# A minibinder at the strand edge and helix face of a YopX domain

A phenylalanine at the start of a helix marks this site on a YopX protein domain-containing protein, with a β-strand edge on one side and charged residues around the rim. All structures and binding effects described here were computed, not measured.

Target sequence: MTADEEKLKYIDDLEIIGIGESIHLFIDGLNCLVRRVDLGHLCGYVELPIDYTGDYESIECHGCITYYGRDDEIFPTNGFYIGFDTAHYTDWNPWMTFTSVETYKDFGFVVTELVKIAKQVKAGIS

Starting binder, 66 residues: QPEVIIIKTRRRRLRKAGEAILRSLRSAGIPPSLLDIYDLPDGTVVVVLRPGGMSKDEALEIARRQ

Predicted structure:
Amino acid sequence: MTADEEKLKYIDDLEIIGIGESIHLFIDGLNCLVRRVDLGHLCGYVELPIDYTGDYESIECHGCITYYGRDDEIFPTNGFYIGFDTAHYTDWNPWMTFTSVETYKDFGFVVTELVKIAKQVKAGIS
Amino acid sequence: QPEVIIIKTRRRRLRKAGEAILRSLRSAGIPPSLLDIYDLPDGTVVVVLRPGGMSKDEALEIARRQ
């Protein structure tokens, strides 16, 4: 698990989703998005259904929920989305000048987190 | 309720994307899903990850509604 190995994972993952690209998914009927931002890391988002009554800030995920908003230029609907990023202290990213134990969080990792988030969102519908 | 994951994008990236999701779900201990790839008549390619108890026809119908 070296920085060269993490960079190779990142380069391979660009074949799935490149810089500035987004992939729209439906996870158990919920609109979701994975986006690769200009810095190179991935972010994941889940739409909050109109009948969601839970506390989205308490949702357990990688680095906690760090995004809440509406943006019809980014998201596939004009609803409200919550989201997380993979640019935390333990995450490898392509522009790091010093690395130690950081691991690159790839497309599969982000979708797996979205599955976990979606389950918690569904539980908050009353 | 079974989790169904649906992606509607380009074919080559779709297969690699589906396999990456499946591998990651297994590593996280989430029950195994089945990966299906469909070429629709209009040229659309659909990747579906369906639970093992769901038929291909059920999953495709869900995908067409999304």

The binder's first strand paired with the target at Phe26 and Asp28, while its first helix lay against the target's Glu15, Ile16 and Phe107 to Thr112. Each mutant was made from the current lead, at first the starting design, and compared with it. All substitutions were in the binder.

## The helix face

R13Y+I21E replaced binder Arg13, which hydrogen-bonded to the backbone of target Glu15, and binder Ile21, which rested on target Phe107 and Val111. Predicted affinity fell sharply. No reliable pose emerged, perhaps because a carboxylate faced a hydrophobic patch, although Tyr13 may have contributed.

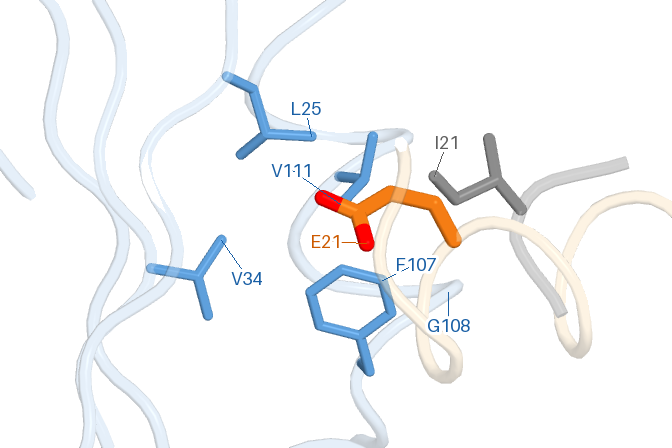
I21E overlaid near target Leu25, Phe107 and Val111, with the old side chain gray, the new one orange and target residues blue. Here and below, any dashes link polar atoms that lie close in one sampled model; only those that persist from model to model count as bonds in the text.

A20S+A28E changed two alanines that only grazed the target, Ala20 at Ile16 and Gly108, and Ala28 at Thr112. The mutant was superior by the score and became the current lead. Ser20 hydrogen-bonded to the backbone of target Gly108, while Glu28 met target Thr112 and formed a salt bridge with Lys116. Both plausibly satisfied nearby polar groups. Binder Glu3 also gained a salt bridge to target Lys119.

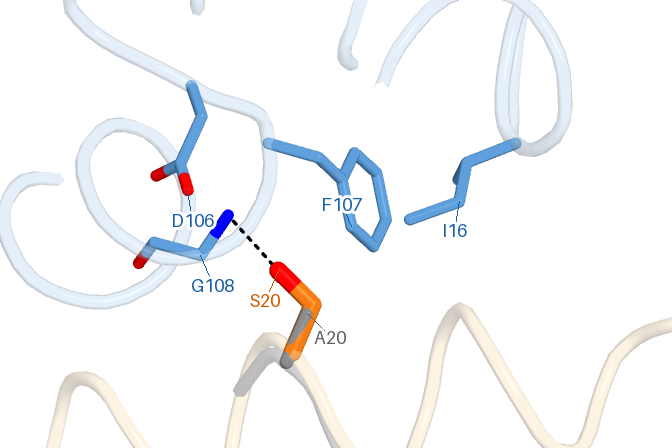
A20S beside target Ile16, Phe107 and Gly108.

P2Y+I21F enlarged binder Pro2, which brushed target Asp28, and Ile21, on the Phe107/Val111 patch. A large fall in predicted affinity followed. Tyr2 remained marginal, and Phe21 contacted target Val111, Thr112 and Val115 but not Phe107. The ring may have been too bulky, and salt bridges to target Lys119 and Glu21 disappeared.

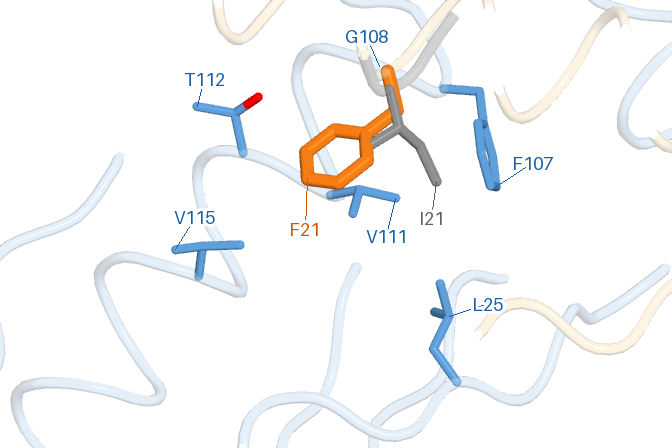
I21F among target Phe107, Val111, Thr112 and Val115.

I7K+S20M altered binder Ile7, which lay on target Ile23 and Leu25, and Ser20, the partner of target Gly108. By the score, this mutant was inferior. Lys7 found no stable contact, and Met20 traded the hydrogen bond for packing on target Ile16 and Asp106. Lysine probably suited the hydrophobic strand poorly, but either change could have been responsible.

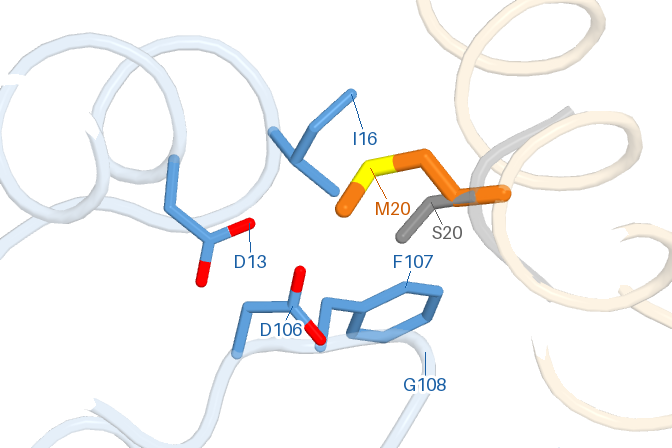
S20M near target Ile16, Asp106 and Gly108.

## The strand edge and its flanks

In R11Y+Q66I, binder Arg11 had formed a salt bridge with target Glu21, and Gln66 had touched target Phe26. Predicted affinity fell. Ile66 kept its contact, while Tyr11 packed on target Ile16 and Ile23 and hydrogen-bonded to the backbone of Ile16 and Ile17. These gains apparently did not offset the lost ion pairs with target Glu21 and Lys119, or binder Ile6 ceasing to pack on Phe26.

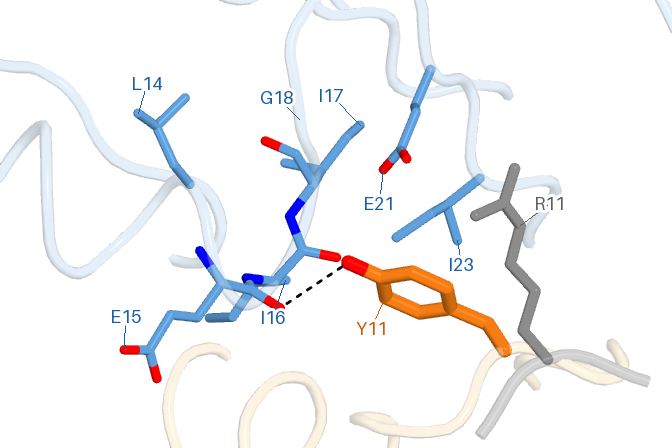
R11Y beside target Ile16, Ile17, Glu21 and Ile23.

E3M+R50A removed binder Glu3, which paired with target Lys119 but sat near the like-charged Asp28, and Arg50, which had no steady target contact. The pair proved inferior by the score. Met3 packed only on target Val115, and Ala50 stayed clear of the interface. The cost may have come from the lost salt bridge or from a role of Arg50 within the binder.

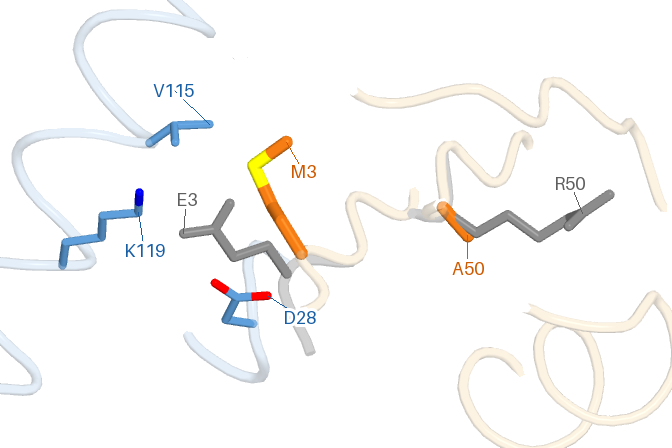
E3M and R50A, with target Asp28, Val115 and Lys119.

I6E+R11N targeted binder Ile6, which both packed on target Phe26 and paired with its backbone, and Arg11, the partner of target Glu21. Predicted affinity dropped steeply. Neither new residue held a contact, the pose shifted, and strand pairing at target Phe26 and Asp28 was lost. Glutamate forms strands less readily than isoleucine and probably covered the aromatic ring poorly.

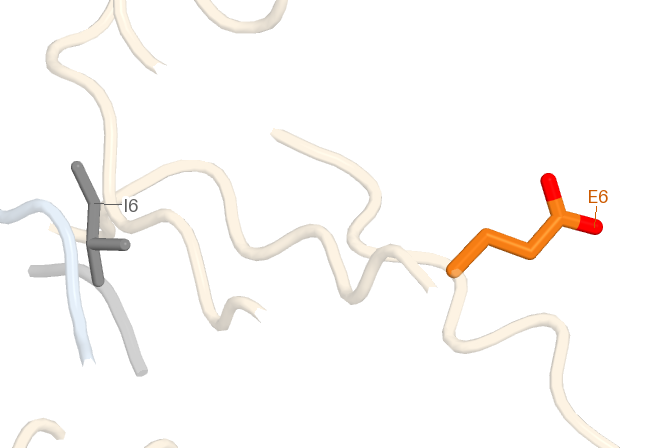
I6E in an overlay of the two binders, with no target residue close enough to draw.

## The amino terminus and the hydrophobic center

P2Y+I21L revisited binder Pro2, at the fringe of target Asp28, and Ile21, on target Phe107 and Val111. This mutant was far inferior by the score. Tyr2 again added little, and Leu21 retained only Val111. Leucine's different branching may have fitted badly, but Tyr2 accompanied both Leu21 and Phe21 and could explain both results.

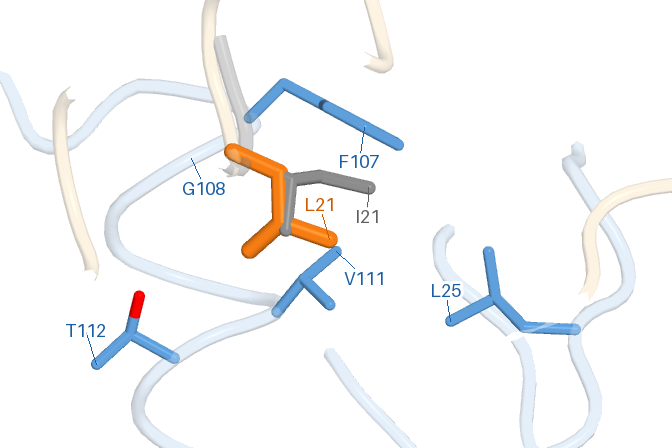
I21L near target Phe107, Val111 and Thr112.

E3Q+D36A neutralized binder Glu3, between target Asp28 and Lys119, and Asp36, which lacked a steady target contact. The result was a large fall in predicted affinity. Gln3 hydrogen-bonded to target Asp28 and touched Val115, while Ala36 engaged nothing. The salt bridge was gone, and packing loosened at target Phe26 and Ile23, which may have outweighed the relief of charge repulsion.

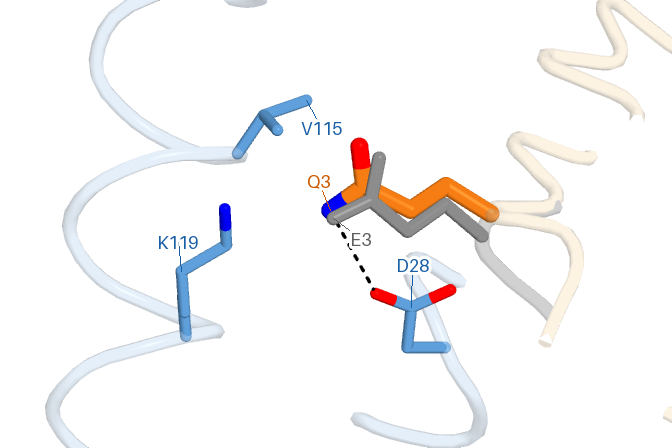
E3Q with target Asp28, Val115 and Lys119.

E3Q+T9V combined the same replacement of Glu3 with one at binder Thr9, then without a stable target partner. Again predicted affinity fell steeply. Gln3 lay against target Asp28 and Val115, and Val9 made no lasting contact. The shared outcome suggested that glutamine gave up the Lys119 ion pair without enough packing in return, although it was never tested alone.

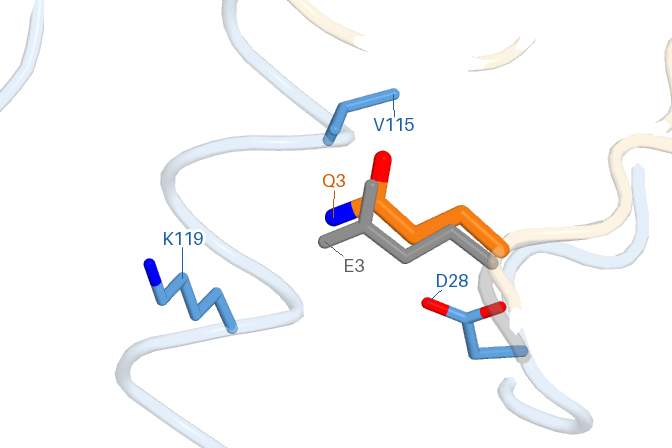
E3Q beside target Asp28, Val115 and Lys119.

I6S+I30S shortened binder Ile6, on target Phe26, and Ile30, which skimmed target Thr112. The score placed this mutant far below the current lead. Neither serine held the target, and the pose changed so that binder Val45 and Val47 paired with target His24 and Phe26. As with Glu6, a polar residue seemed unable to keep the first strand in place.

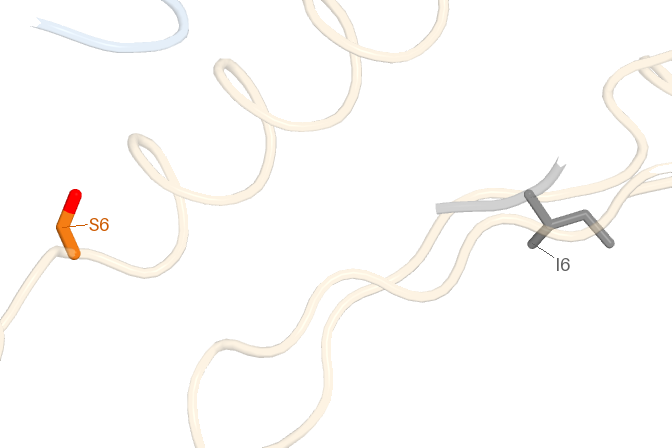
I6S in a superposition of the two binders, with no target residue within drawing range.

I7V+A17F trimmed binder Ile7, on target Ile23 and Leu25, and enlarged Ala17, on target Phe107. Predicted affinity fell by a wide margin. Val7 kept only Leu25, while Phe17 reached target Ile16, Ile23 and Phe107. The ring may have wedged the surfaces apart, since salt bridges to target Asp12 and Lys119 were lost.

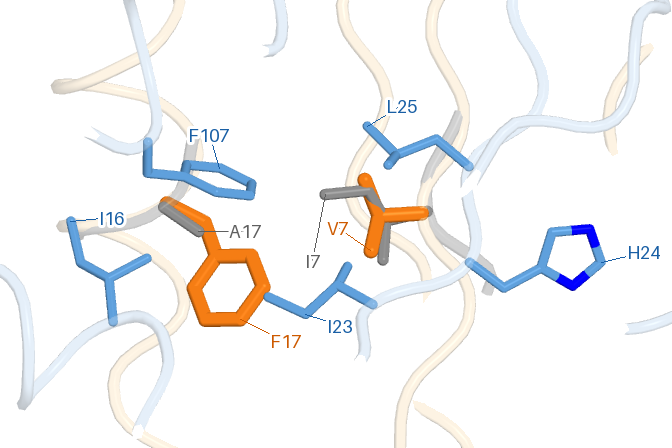
I7V and A17F among target Ile16, Ile23, Leu25 and Phe107.

E3M+I21T replaced binder Glu3, the partner of target Lys119, and Ile21, on target Phe107 and Val111. Predicted affinity rose, and this mutant became the current lead, retaining Ser20 and Glu28. Met3 now packed on target Ile27, Asp28, Val115 and Lys119, and Thr21 kept Val111. Binder Ile7 reached Phe107, and Lys8 extended the strand pairing to target His24. Threonine, β-branched like isoleucine but smaller, may have let the binder settle closer. Met3 had fared differently alongside Ala50, and neither substitution was isolated.

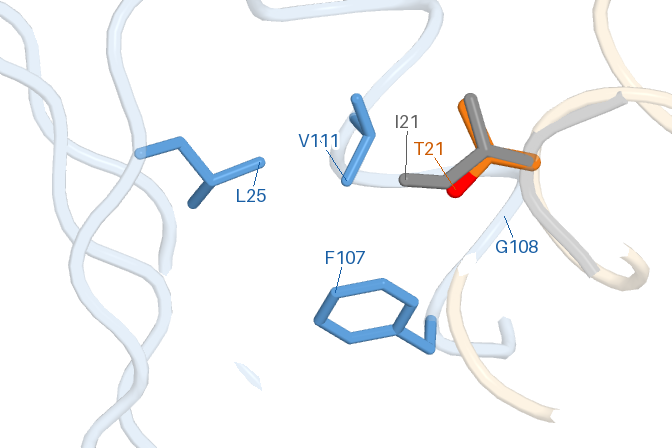
I21T near target Leu25, Phe107 and Val111.

## The rim and the adjoining strand

G53E+I62R introduced charges at binder Gly53 and Ile62, neither in steady contact with the target. The mutant was inferior by the score. The new residues also stayed off the target, so the contacts offered no explanation.

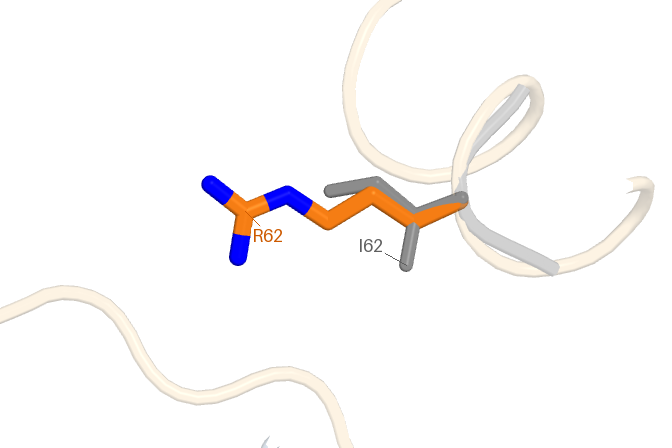
I62R, with no target residue near enough to show.

In R13Y+I30V, binder Arg13 had bonded to the backbone of target Glu15, packed on Ile16 and formed a salt bridge with Glu21. Binder Ile30 had lightly touched target Thr112, Val115, Lys116 and Lys119. Predicted affinity fell sharply. Tyr13 packed on Glu15 and Ile16 without either polar interaction, and Val30 lost contact. This acidic rim probably preferred a cation.

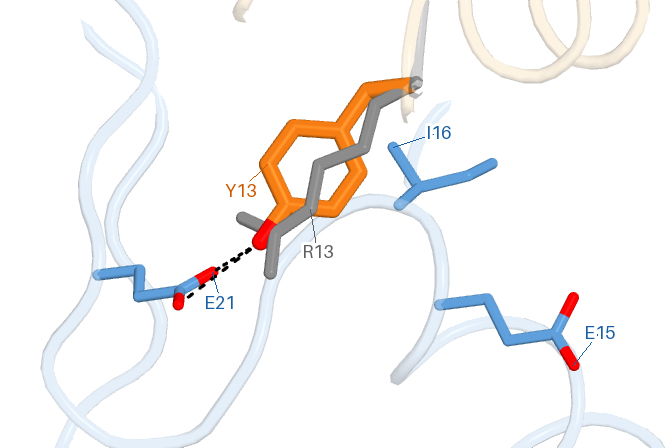
R13Y beside target Glu15, Ile16 and Glu21.

T9I+R13K changed binder Thr9, now resting on target Ile23, and replaced Arg13, with the same three contacts, by another cation. By the score, it was inferior. Ile9 still touched Ile23, and Lys13 kept the Glu21 salt bridge but lacked the backbone hydrogen bond to Glu15. Arginine's broad guanidinium group may have been needed to make both at once.

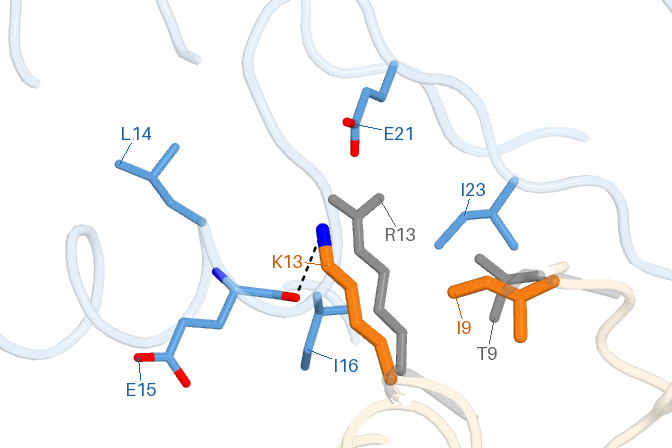
R13K and T9I with target Glu15, Ile16, Glu21 and Ile23.

I6F+E28Y put aromatic rings in place of binder Ile6, paired with target Phe26, and Glu28, paired with target Lys116. The fall in predicted affinity was large. Phe6 lost Phe26 and only grazed target His24 and Leu25, while Tyr28 lay on target Thr112 and Lys116 without a salt bridge. Hydrophobicity alone seemed insufficient at position 6, where β-branching may also have mattered.

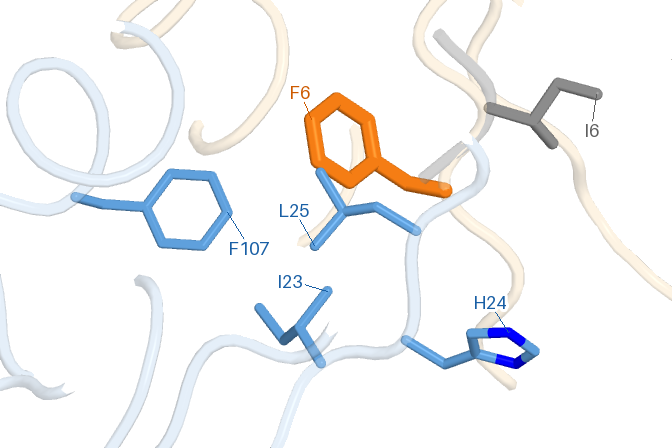
I6F in an overlay near target Ile23, His24, Leu25 and Phe107.

## The whole interface

The best design overall carried E3M+A20S+I21T+A28E. It was superior to the start by the score, and its interface was predicted with confidence.

Final binder: QPMVIIIKTRRRRLRKAGESTLRSLRSEGIPPSLLDIYDLPDGTVVVVLRPGGMSKDEALEIARRQ

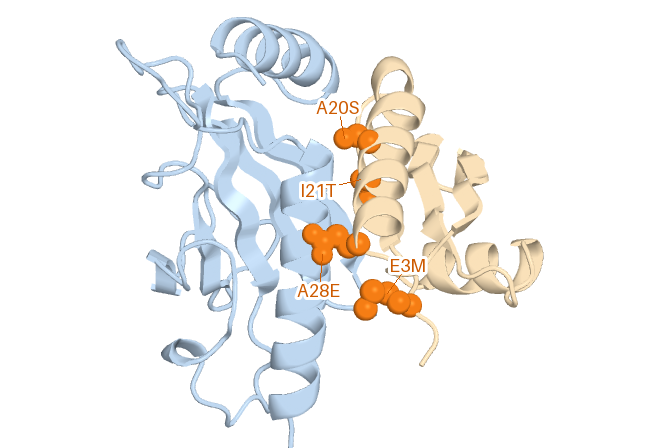
The final complex, with the target pale blue, the binder pale orange and the substituted side chains as orange spheres.

The predictions favored a binder strand paired along target His24, Phe26 and Asp28, with isoleucines at binder positions 5, 6 and 7 covering target Ile27, Phe26, Leu25 and Phe107. Against the target's helix they favored compact binder residues: Ala17 on Phe107, Ser20 bonding to Gly108, and Thr21 on Val111, the last together with Met3 reaching Val115. At the rim they favored complementary charges, with binder Arg13 and Lys16 facing target Asp12, Glu15 and Glu21, and binder Glu28 facing target Lys116.

They disfavored mutants with polar or aromatic residues at binder position 6, lysine or valine at 7, bulky residues at 17, 20 or 21, glutamate at 21, glutamine at 3, tyrosine at 2, or any tested replacement of Arg13. Because every mutant carried two substitutions, these preferences remained inferences.